# Editing a minibinder against an oomycete SET domain-containing protein

Target, a SET domain-containing protein from Oomycota: MSSSVEGVVTTTGSDGARAVQDGVEMRPSLIPGAGMGLFATRAHKRGDVVCEYVGTIFPNKVAWKRTDKAYLMKLGEGKYVDALEHPEVLARYINDCRRRAEYNVVFDKRPSEDRALVIALRDIGVDEELYVDYGRFYWIAYNLLHPEHPVR

Starting minibinder: MTYFERFQKLSPERQEAALELMLLFLKEDKFPDVEFTEAQEERILRKLRSPEFFEEVFSDMLLPR

The predicted pose of the binder on its target:
Amino acid sequence: MSSSVEGVVTTTGSDGARAVQDGVEMRPSLIPGAGMGLFATRAHKRGDVVCEYVGTIFPNKVAWKRTDKAYLMKLGEGKYVDALEHPEVLARYINDCRRRAEYNVVFDKRPSEDRALVIALRDIGVDEELYVDYGRFYWIAYNLLHPEHPVR
Amino acid sequence: MTYFERFQKLSPERQEAALELMLLFLKEDKFPDVEFTEAQEERILRKLRSPEFFEEVFSDMLLPR
């Protein structure tokens, strides 16, 4: 249990900060082969801050050299946030379903605040899986690394 | 294996395509309000063949927005 209150709780920090996570929980993803995903446990209205992506902050050059980038996110302004060692940061489990009609959250990057907010794009009901668009360049890069098994 | 080393294993034709896609990323995501001259684009394409710059740019592409 990582959330301290019902509703939106904004708690921020620079390192290992407690994330705003009331109203979500990790469950097996509905996307085949994706492992865990993140699901709403209460209704969220369009525009709500659903949770936030926080972790250890690295400058560009340090982030570039990390071996395991599975939970690394570029914030901008020379900063990356890495949730690799922060399994309590539930935002790290949000998947990209690659279906535009099903995306229901977006990352709002706040480099000066050392975080990315997860914002509801539309009303989200209880038990819906959260899906965010990682961006077409993410998938272009993925396909460049996997030329024999590209993803659409 | 680094992203640059994986890139080096691609055919020359695929290498060229990859560099053009990385240039597109720089133009559309990093510098959307800048109009690059052909000479500037050629300089960027040459710089992308350096391991350090390639790794930096490609790592930025393979991350969520």

All structures and binding outcomes here were predicted by computation, and none was measured in an assay.

## Round 1: E28P/E52D

Predicted binding of E28P/E52D showed a loss relative to the template (the best design so far, here the starting one). Binder E28, in helix 2, had formed a salt bridge with target R136 and touched target F137, while binder E52, in helix 4, had no steady partner. The variant could not be placed reliably. Proline removes the charge and tends to disrupt helices, a plausible cause, though neither edit was tested alone.

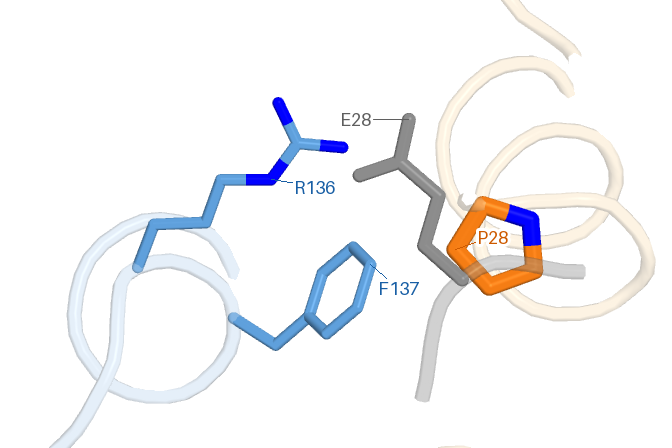
E28P beside target R136 and F137, with the old side chain gray, the new one orange and target residues blue. These views use one predicted model apiece and draw its polar contacts as dashes; a bond that most other predictions lack is treated as absent in the text.

## Round 2: F25I

Relative to the template, F25I made the design a far poorer predicted binder. The ring of binder F25, in helix 2, had rested against target F137, and with isoleucine no dependable binding mode emerged. Both side chains are hydrophobic, so the position probably needed the shape or reach of phenylalanine as well.

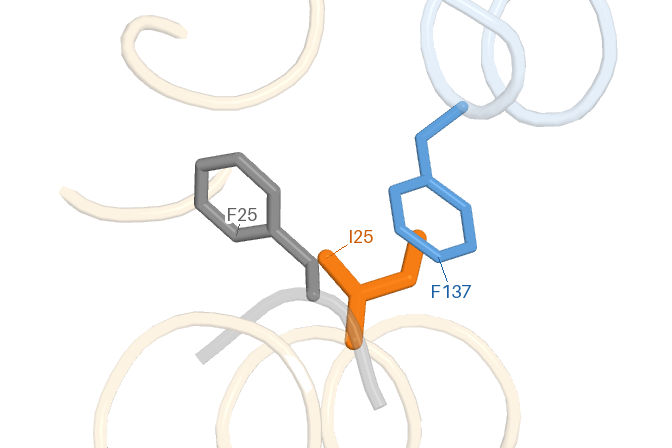
F25I beside target F137.

## Round 3: R6Y/L62I

In silico, the affinity of R6Y/L62I declined relative to the template. Binder R6, in helix 1, had lain against target L145 and hydrogen-bonded to its backbone. Binder L62, in helix 4, had nestled among target Y138, A141 and Y142. The variant's placement was uncertain. Beta-branched isoleucine may have fitted that patch less well, but its effect could not be separated from the tyrosine's.

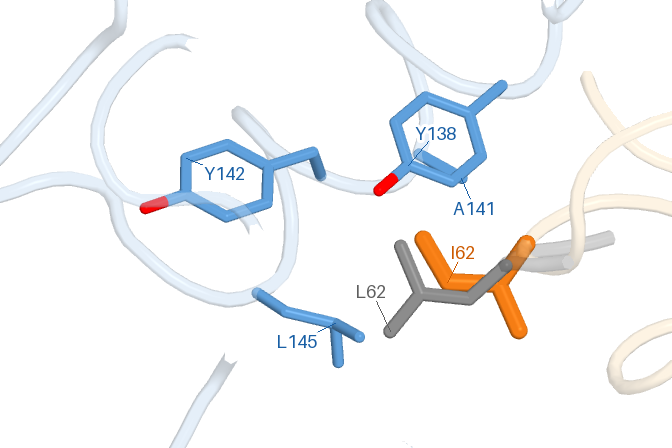
L62I among target Y138, A141, Y142 and L145.

## Round 4: A18V/R65Q

For A18V/R65Q, computed binding came out as a loss against the template. Binder A18, in helix 2, had touched target L144. The terminal binder R65 had made backbone hydrogen bonds to target K109 and Y134 while lying along Y134 and G135. No trustworthy complex was obtained. Glutamine can offer the same backbone bonds, so crowding by valine was one possible explanation.

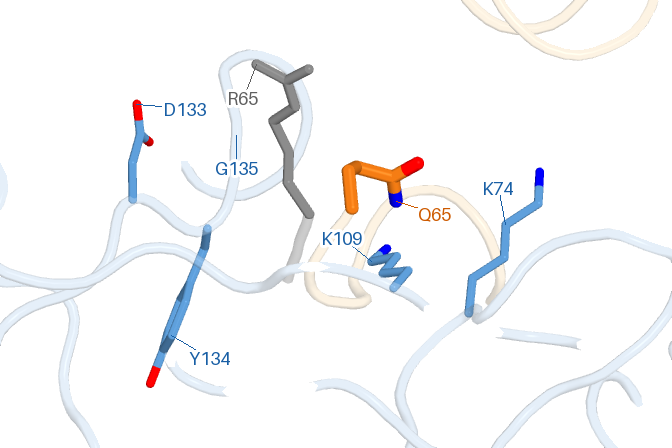
R65Q with target K74, K109, D133, Y134 and G135.

## Round 5: R6E

R6E gave a binder predicted to be about equivalent to the template, and it was not kept. Glutamate still touched target L145 but lost the hydrogen bond to its backbone. Neither that bond nor the positive charge at binder position 6 therefore seemed essential.

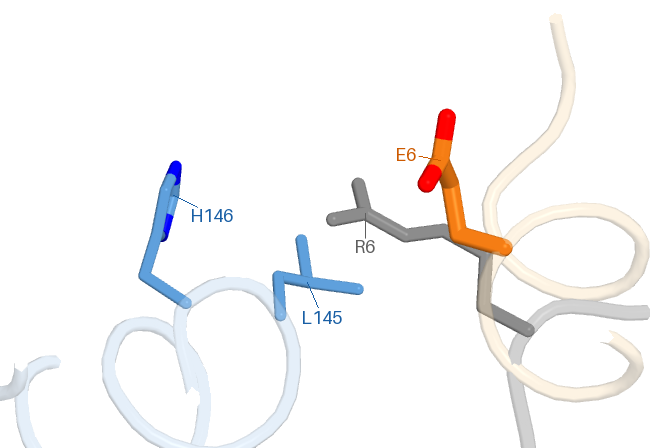
R6E near target L145 and H146.

## Round 6: L63M/P64Y

The modelled affinity of L63M/P64Y fell below the template's. In the binder's C-terminal loop, L63 had contacted target L72, K74 and Y80. Binder P64 had sat against target F107, Y134 and Y138, its backbone hydrogen-bonded to target K109. The variant found no convincing position. Trading a rigid proline for a bulky tyrosine may have disturbed the tail, although methionine could also have contributed.

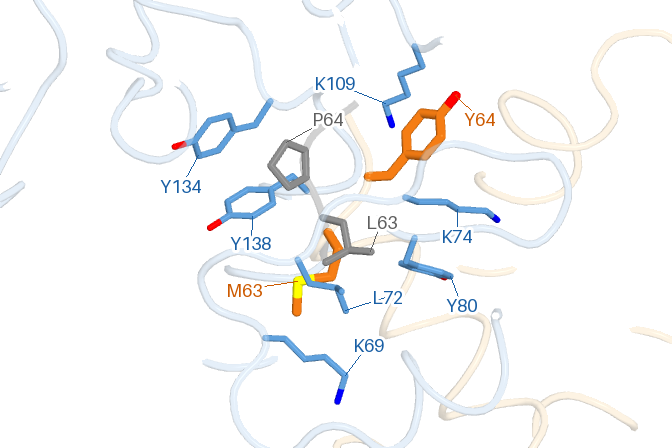
L63M/P64Y laid onto the earlier design's pose, with target L72, K74, Y80, K109, Y134 and Y138.

## Round 7: S59T/D60E

Predicted binding of S59T/D60E showed a gain over the template, and the variant became the new template. In binder helix 4, T59 kept serine's contact with target K69 and added target W64, plausibly through its extra methyl group. Binder E60 retained the contact and salt bridge with target K74 but lost aspartate's hydrogen bond to target Y80. Added packing may have outweighed that loss, or the longer acid may have suited the lysine better.

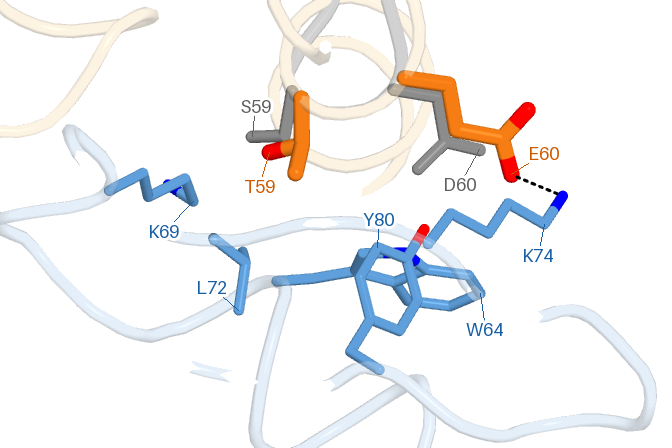
S59T/D60E with target W64, K69, L72, K74 and Y80.

## Round 8: D29H/E56D

Against the new template, D29H/E56D made a far poorer binder in the prediction. Binder D29, in helix 2, had touched target F137, and binder E56, in helix 4, had leaned on target W64. Histidine removed a negative charge near a basic part of the target, and aspartate shortened the reach toward the tryptophan. Either could have mattered, but the bound arrangement was too uncertain to tell.

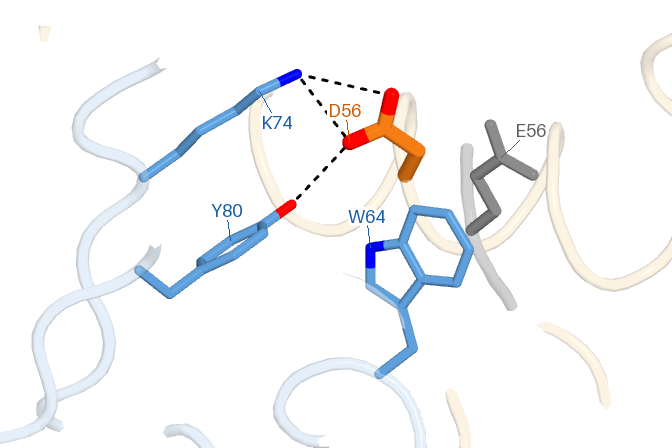
E56D with target W64, K74 and Y80.

## Round 9: L63A

In silico, the affinity of L63A improved greatly over the template, and the edit was carried forward. Binder L63 had pressed against target L72, M73, K74 and Y80, whereas alanine only grazed these and Y134. New contacts appeared elsewhere: binder R6 with target H146, binder A17 with target L144, and binder T59 with target Y80. Leucine had probably been too large for this spot on the target's strands, and trimming it apparently let the helices settle more closely.

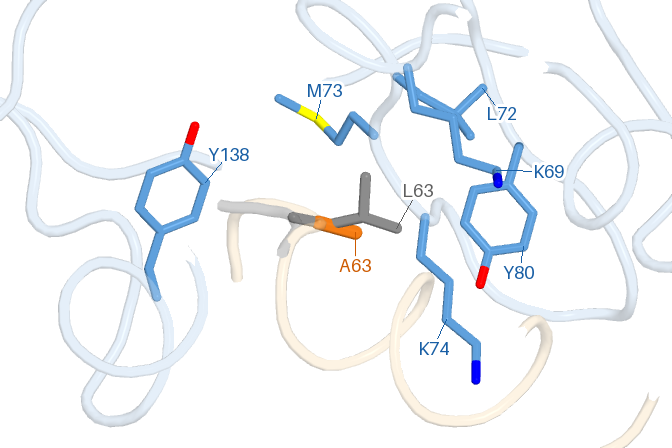
L63A with target K69, L72, M73, K74, Y80 and Y138.

## Round 10: M61I/R65Q

Computed binding of M61I/R65Q was a gain over the template, and both edits were kept. In binder helix 4, M61 had touched target A141, while I61 met target F137 instead. Binder Q65 preserved the backbone bond with target Y134 and the contact with G135, adding packing against Y134 and a backbone bond to target K109. Binder D29 also gained a salt bridge with target R136. Neither edit could be credited alone, but the round 4 loss now looked more attributable to A18V or to the earlier background.

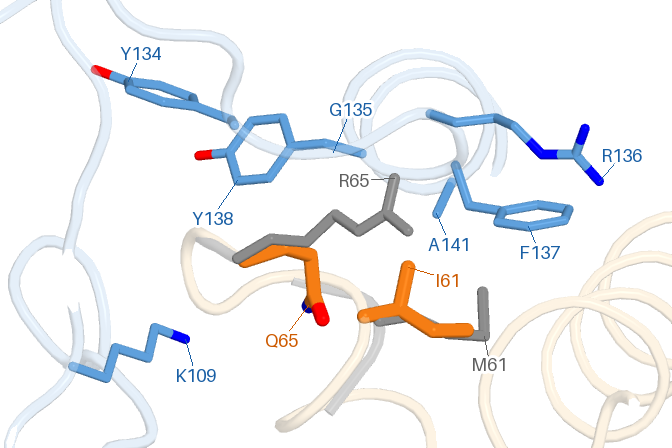
M61I/R65Q with target K109, Y134, G135, R136, F137 and A141.

## Round 11: F25D/L62K

Relative to the template, F25D/L62K was predicted to be a much poorer binder. Binder F25 had contacted target F137, and binder L62 had occupied the patch formed by target Y138, A141 and Y142. The variant had no well-defined bound position. Both edits put charges where nonpolar side chains had met the target, and stripping water from them was probably costly.

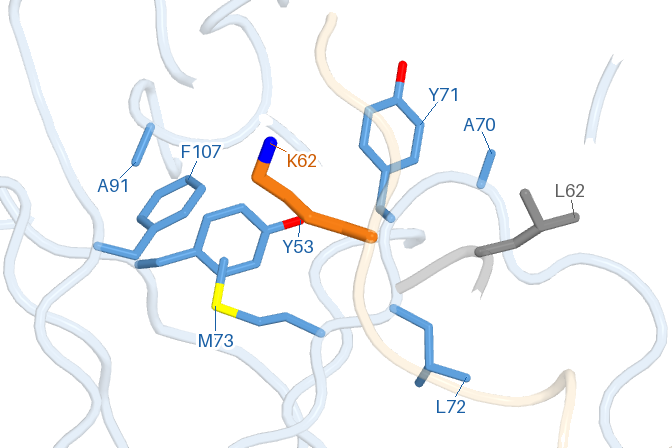
L62K laid onto the earlier design's pose, with target Y53, Y71, L72, M73 and F107.

## Round 12: Y3I/E56S

The computed affinity of Y3I/E56S declined from the template's. Binder I3, in helix 1, kept tyrosine's contacts with target K69 and L145, and binder S56 still touched target W64. Binder E52 gained a salt bridge with target K61, while binder R6 lost target H146. The smaller side chains may have covered less surface, but the contacts did not clearly explain the decline.

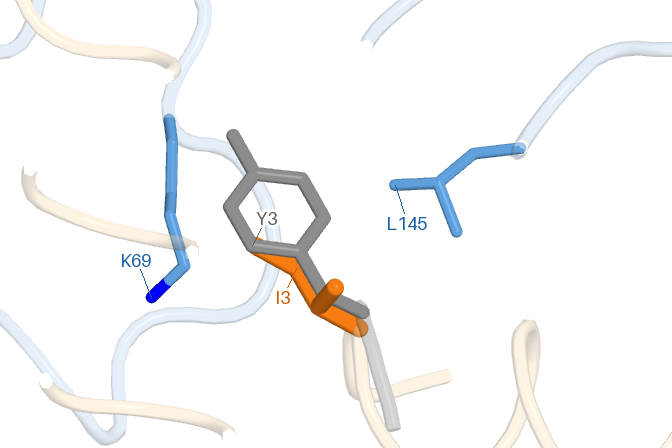
Y3I beside target K69 and L145.

## Round 13: A18F/F25Y

Modelled binding of A18F/F25Y showed a large loss against the template. Binder A18 had only brushed target L144, whereas F18 engaged target A141, L144 and L145. Binder Y25 stayed on target F137. However, binder R6, L10 and A17 lost target H146, P147 and L144, respectively. The new ring at position 18 may have wedged the surfaces apart, in line with the crowding suspected for valine, though the tyrosine hydroxyl could also have carried a cost.

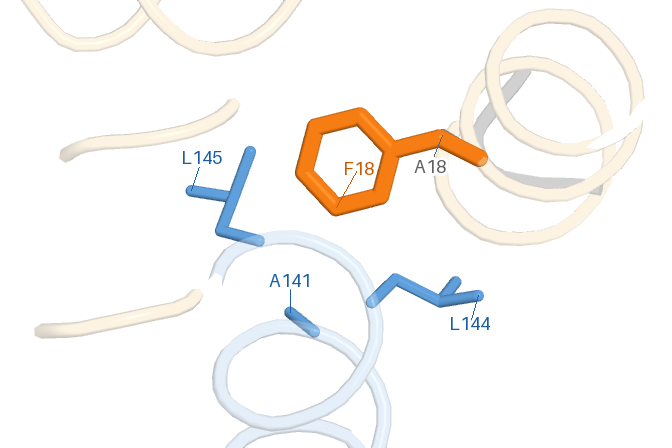
A18F with target A141, L144 and L145.

## Round 14: T59Q/A63Y

T59Q/A63Y made the design a far poorer predicted binder than the template. Binder T59 had contacted target W64, K69 and Y80 and hydrogen-bonded to K69, while binder A63 had rested on target M73. The variant could not be positioned with confidence. Tyrosine restored bulk where removing it had helped, making it a likely cause, but glutamine may also have disrupted threonine's contacts.

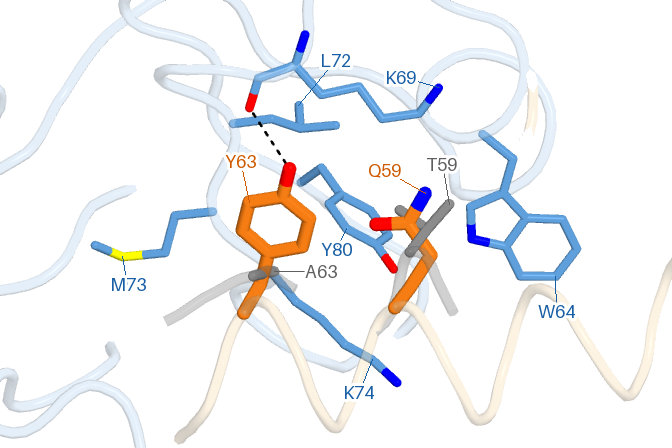
T59Q/A63Y with target W64, K69, L72, M73, K74 and Y80.

## Round 15: R14F/I61F

In silico, the affinity of R14F/I61F dropped relative to the template. Binder F14, in helix 2, touched target P147 as arginine had, and binder F61 extended beyond target F137 to A141 and L144. Binder R6 exchanged packing against target H146 for a hydrogen bond, and binder A18 and P64 gained target L144 and Y138, respectively. Meanwhile, binder A17 lost target L144 and binder L21 lost target F137. Helix 2 may have been nudged aside, but these mixed changes offered no clear explanation.

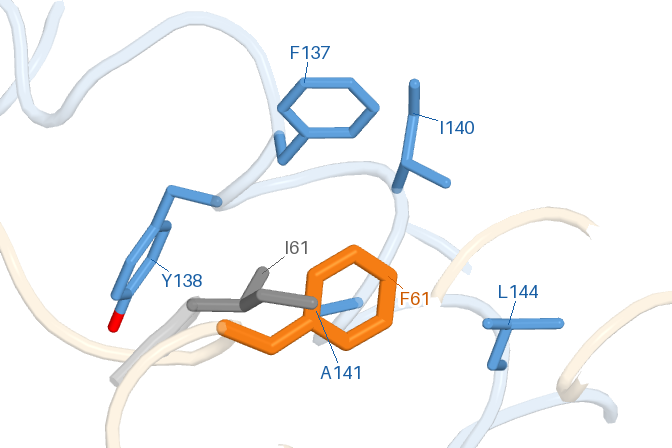
I61F with target F137, Y138, I140, A141 and L144.

## Round 16: E28K/A63K

For E28K/A63K, predicted binding was a large loss relative to the template. Binder K28 gave up the salt bridge with target R136 and only skimmed R136 and F137. Binder K63 kept target M73, added K69 and L72, and hydrogen-bonded to the K69 backbone. Those additions apparently did not offset the lost ion pair, and a long, positive side chain at position 63 may itself have been unfavorable.

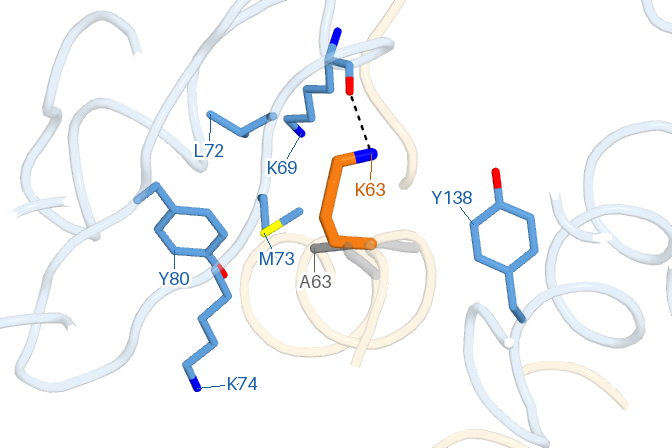
A63K with target K69, L72, M73, K74, Y80 and Y138.

## The final design: S59T/D60E/M61I/L63A/R65Q

The best design was the round 10 template, which was predicted to bind far better than the start, with a confidently modelled interface.

Final sequence: MTYFERFQKLSPERQEAALELMLLFLKEDKFPDVEFTEAQEERILRKLRSPEFFEEVFTEILAPQ

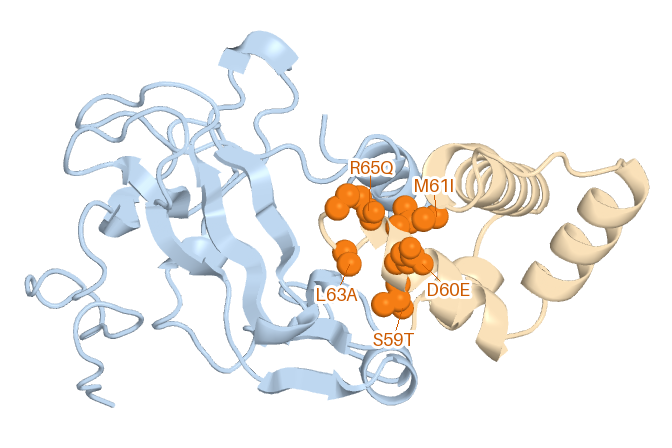
The whole final complex, with the target pale blue, the binder pale orange and side chains that differ from the start as orange spheres.

## What this target wants from a binder

The predictions favored nonpolar cover for the target helix running from F137 to L145, supplied by binder L21, L24, F25, F58, I61 and L62. Phenylalanine at position 25 had the most direct support, since isoleucine alone caused a large loss. Around that core, the best model paired binder acids with target bases: E28 and D29 with R136, E55 with K69, and E60 with K74. Binder T59 fitted compactly among target W64, K69 and Y80.

In the binder's tail, the clearest predicted preference was for a small residue at position 63. It was followed by P64 and Q65, whose backbones hydrogen-bonded to the target. Binder position 6 tolerated a charge reversal in the starting design.

Judging mostly from paired edits, the predictions disfavored bulk at binder positions 18 and 63, charge at 25 or 62, and loss of the acid at 28. Larger side chains often added local contacts while others disappeared, so the models appeared to favor side chains sized to let the whole interface close.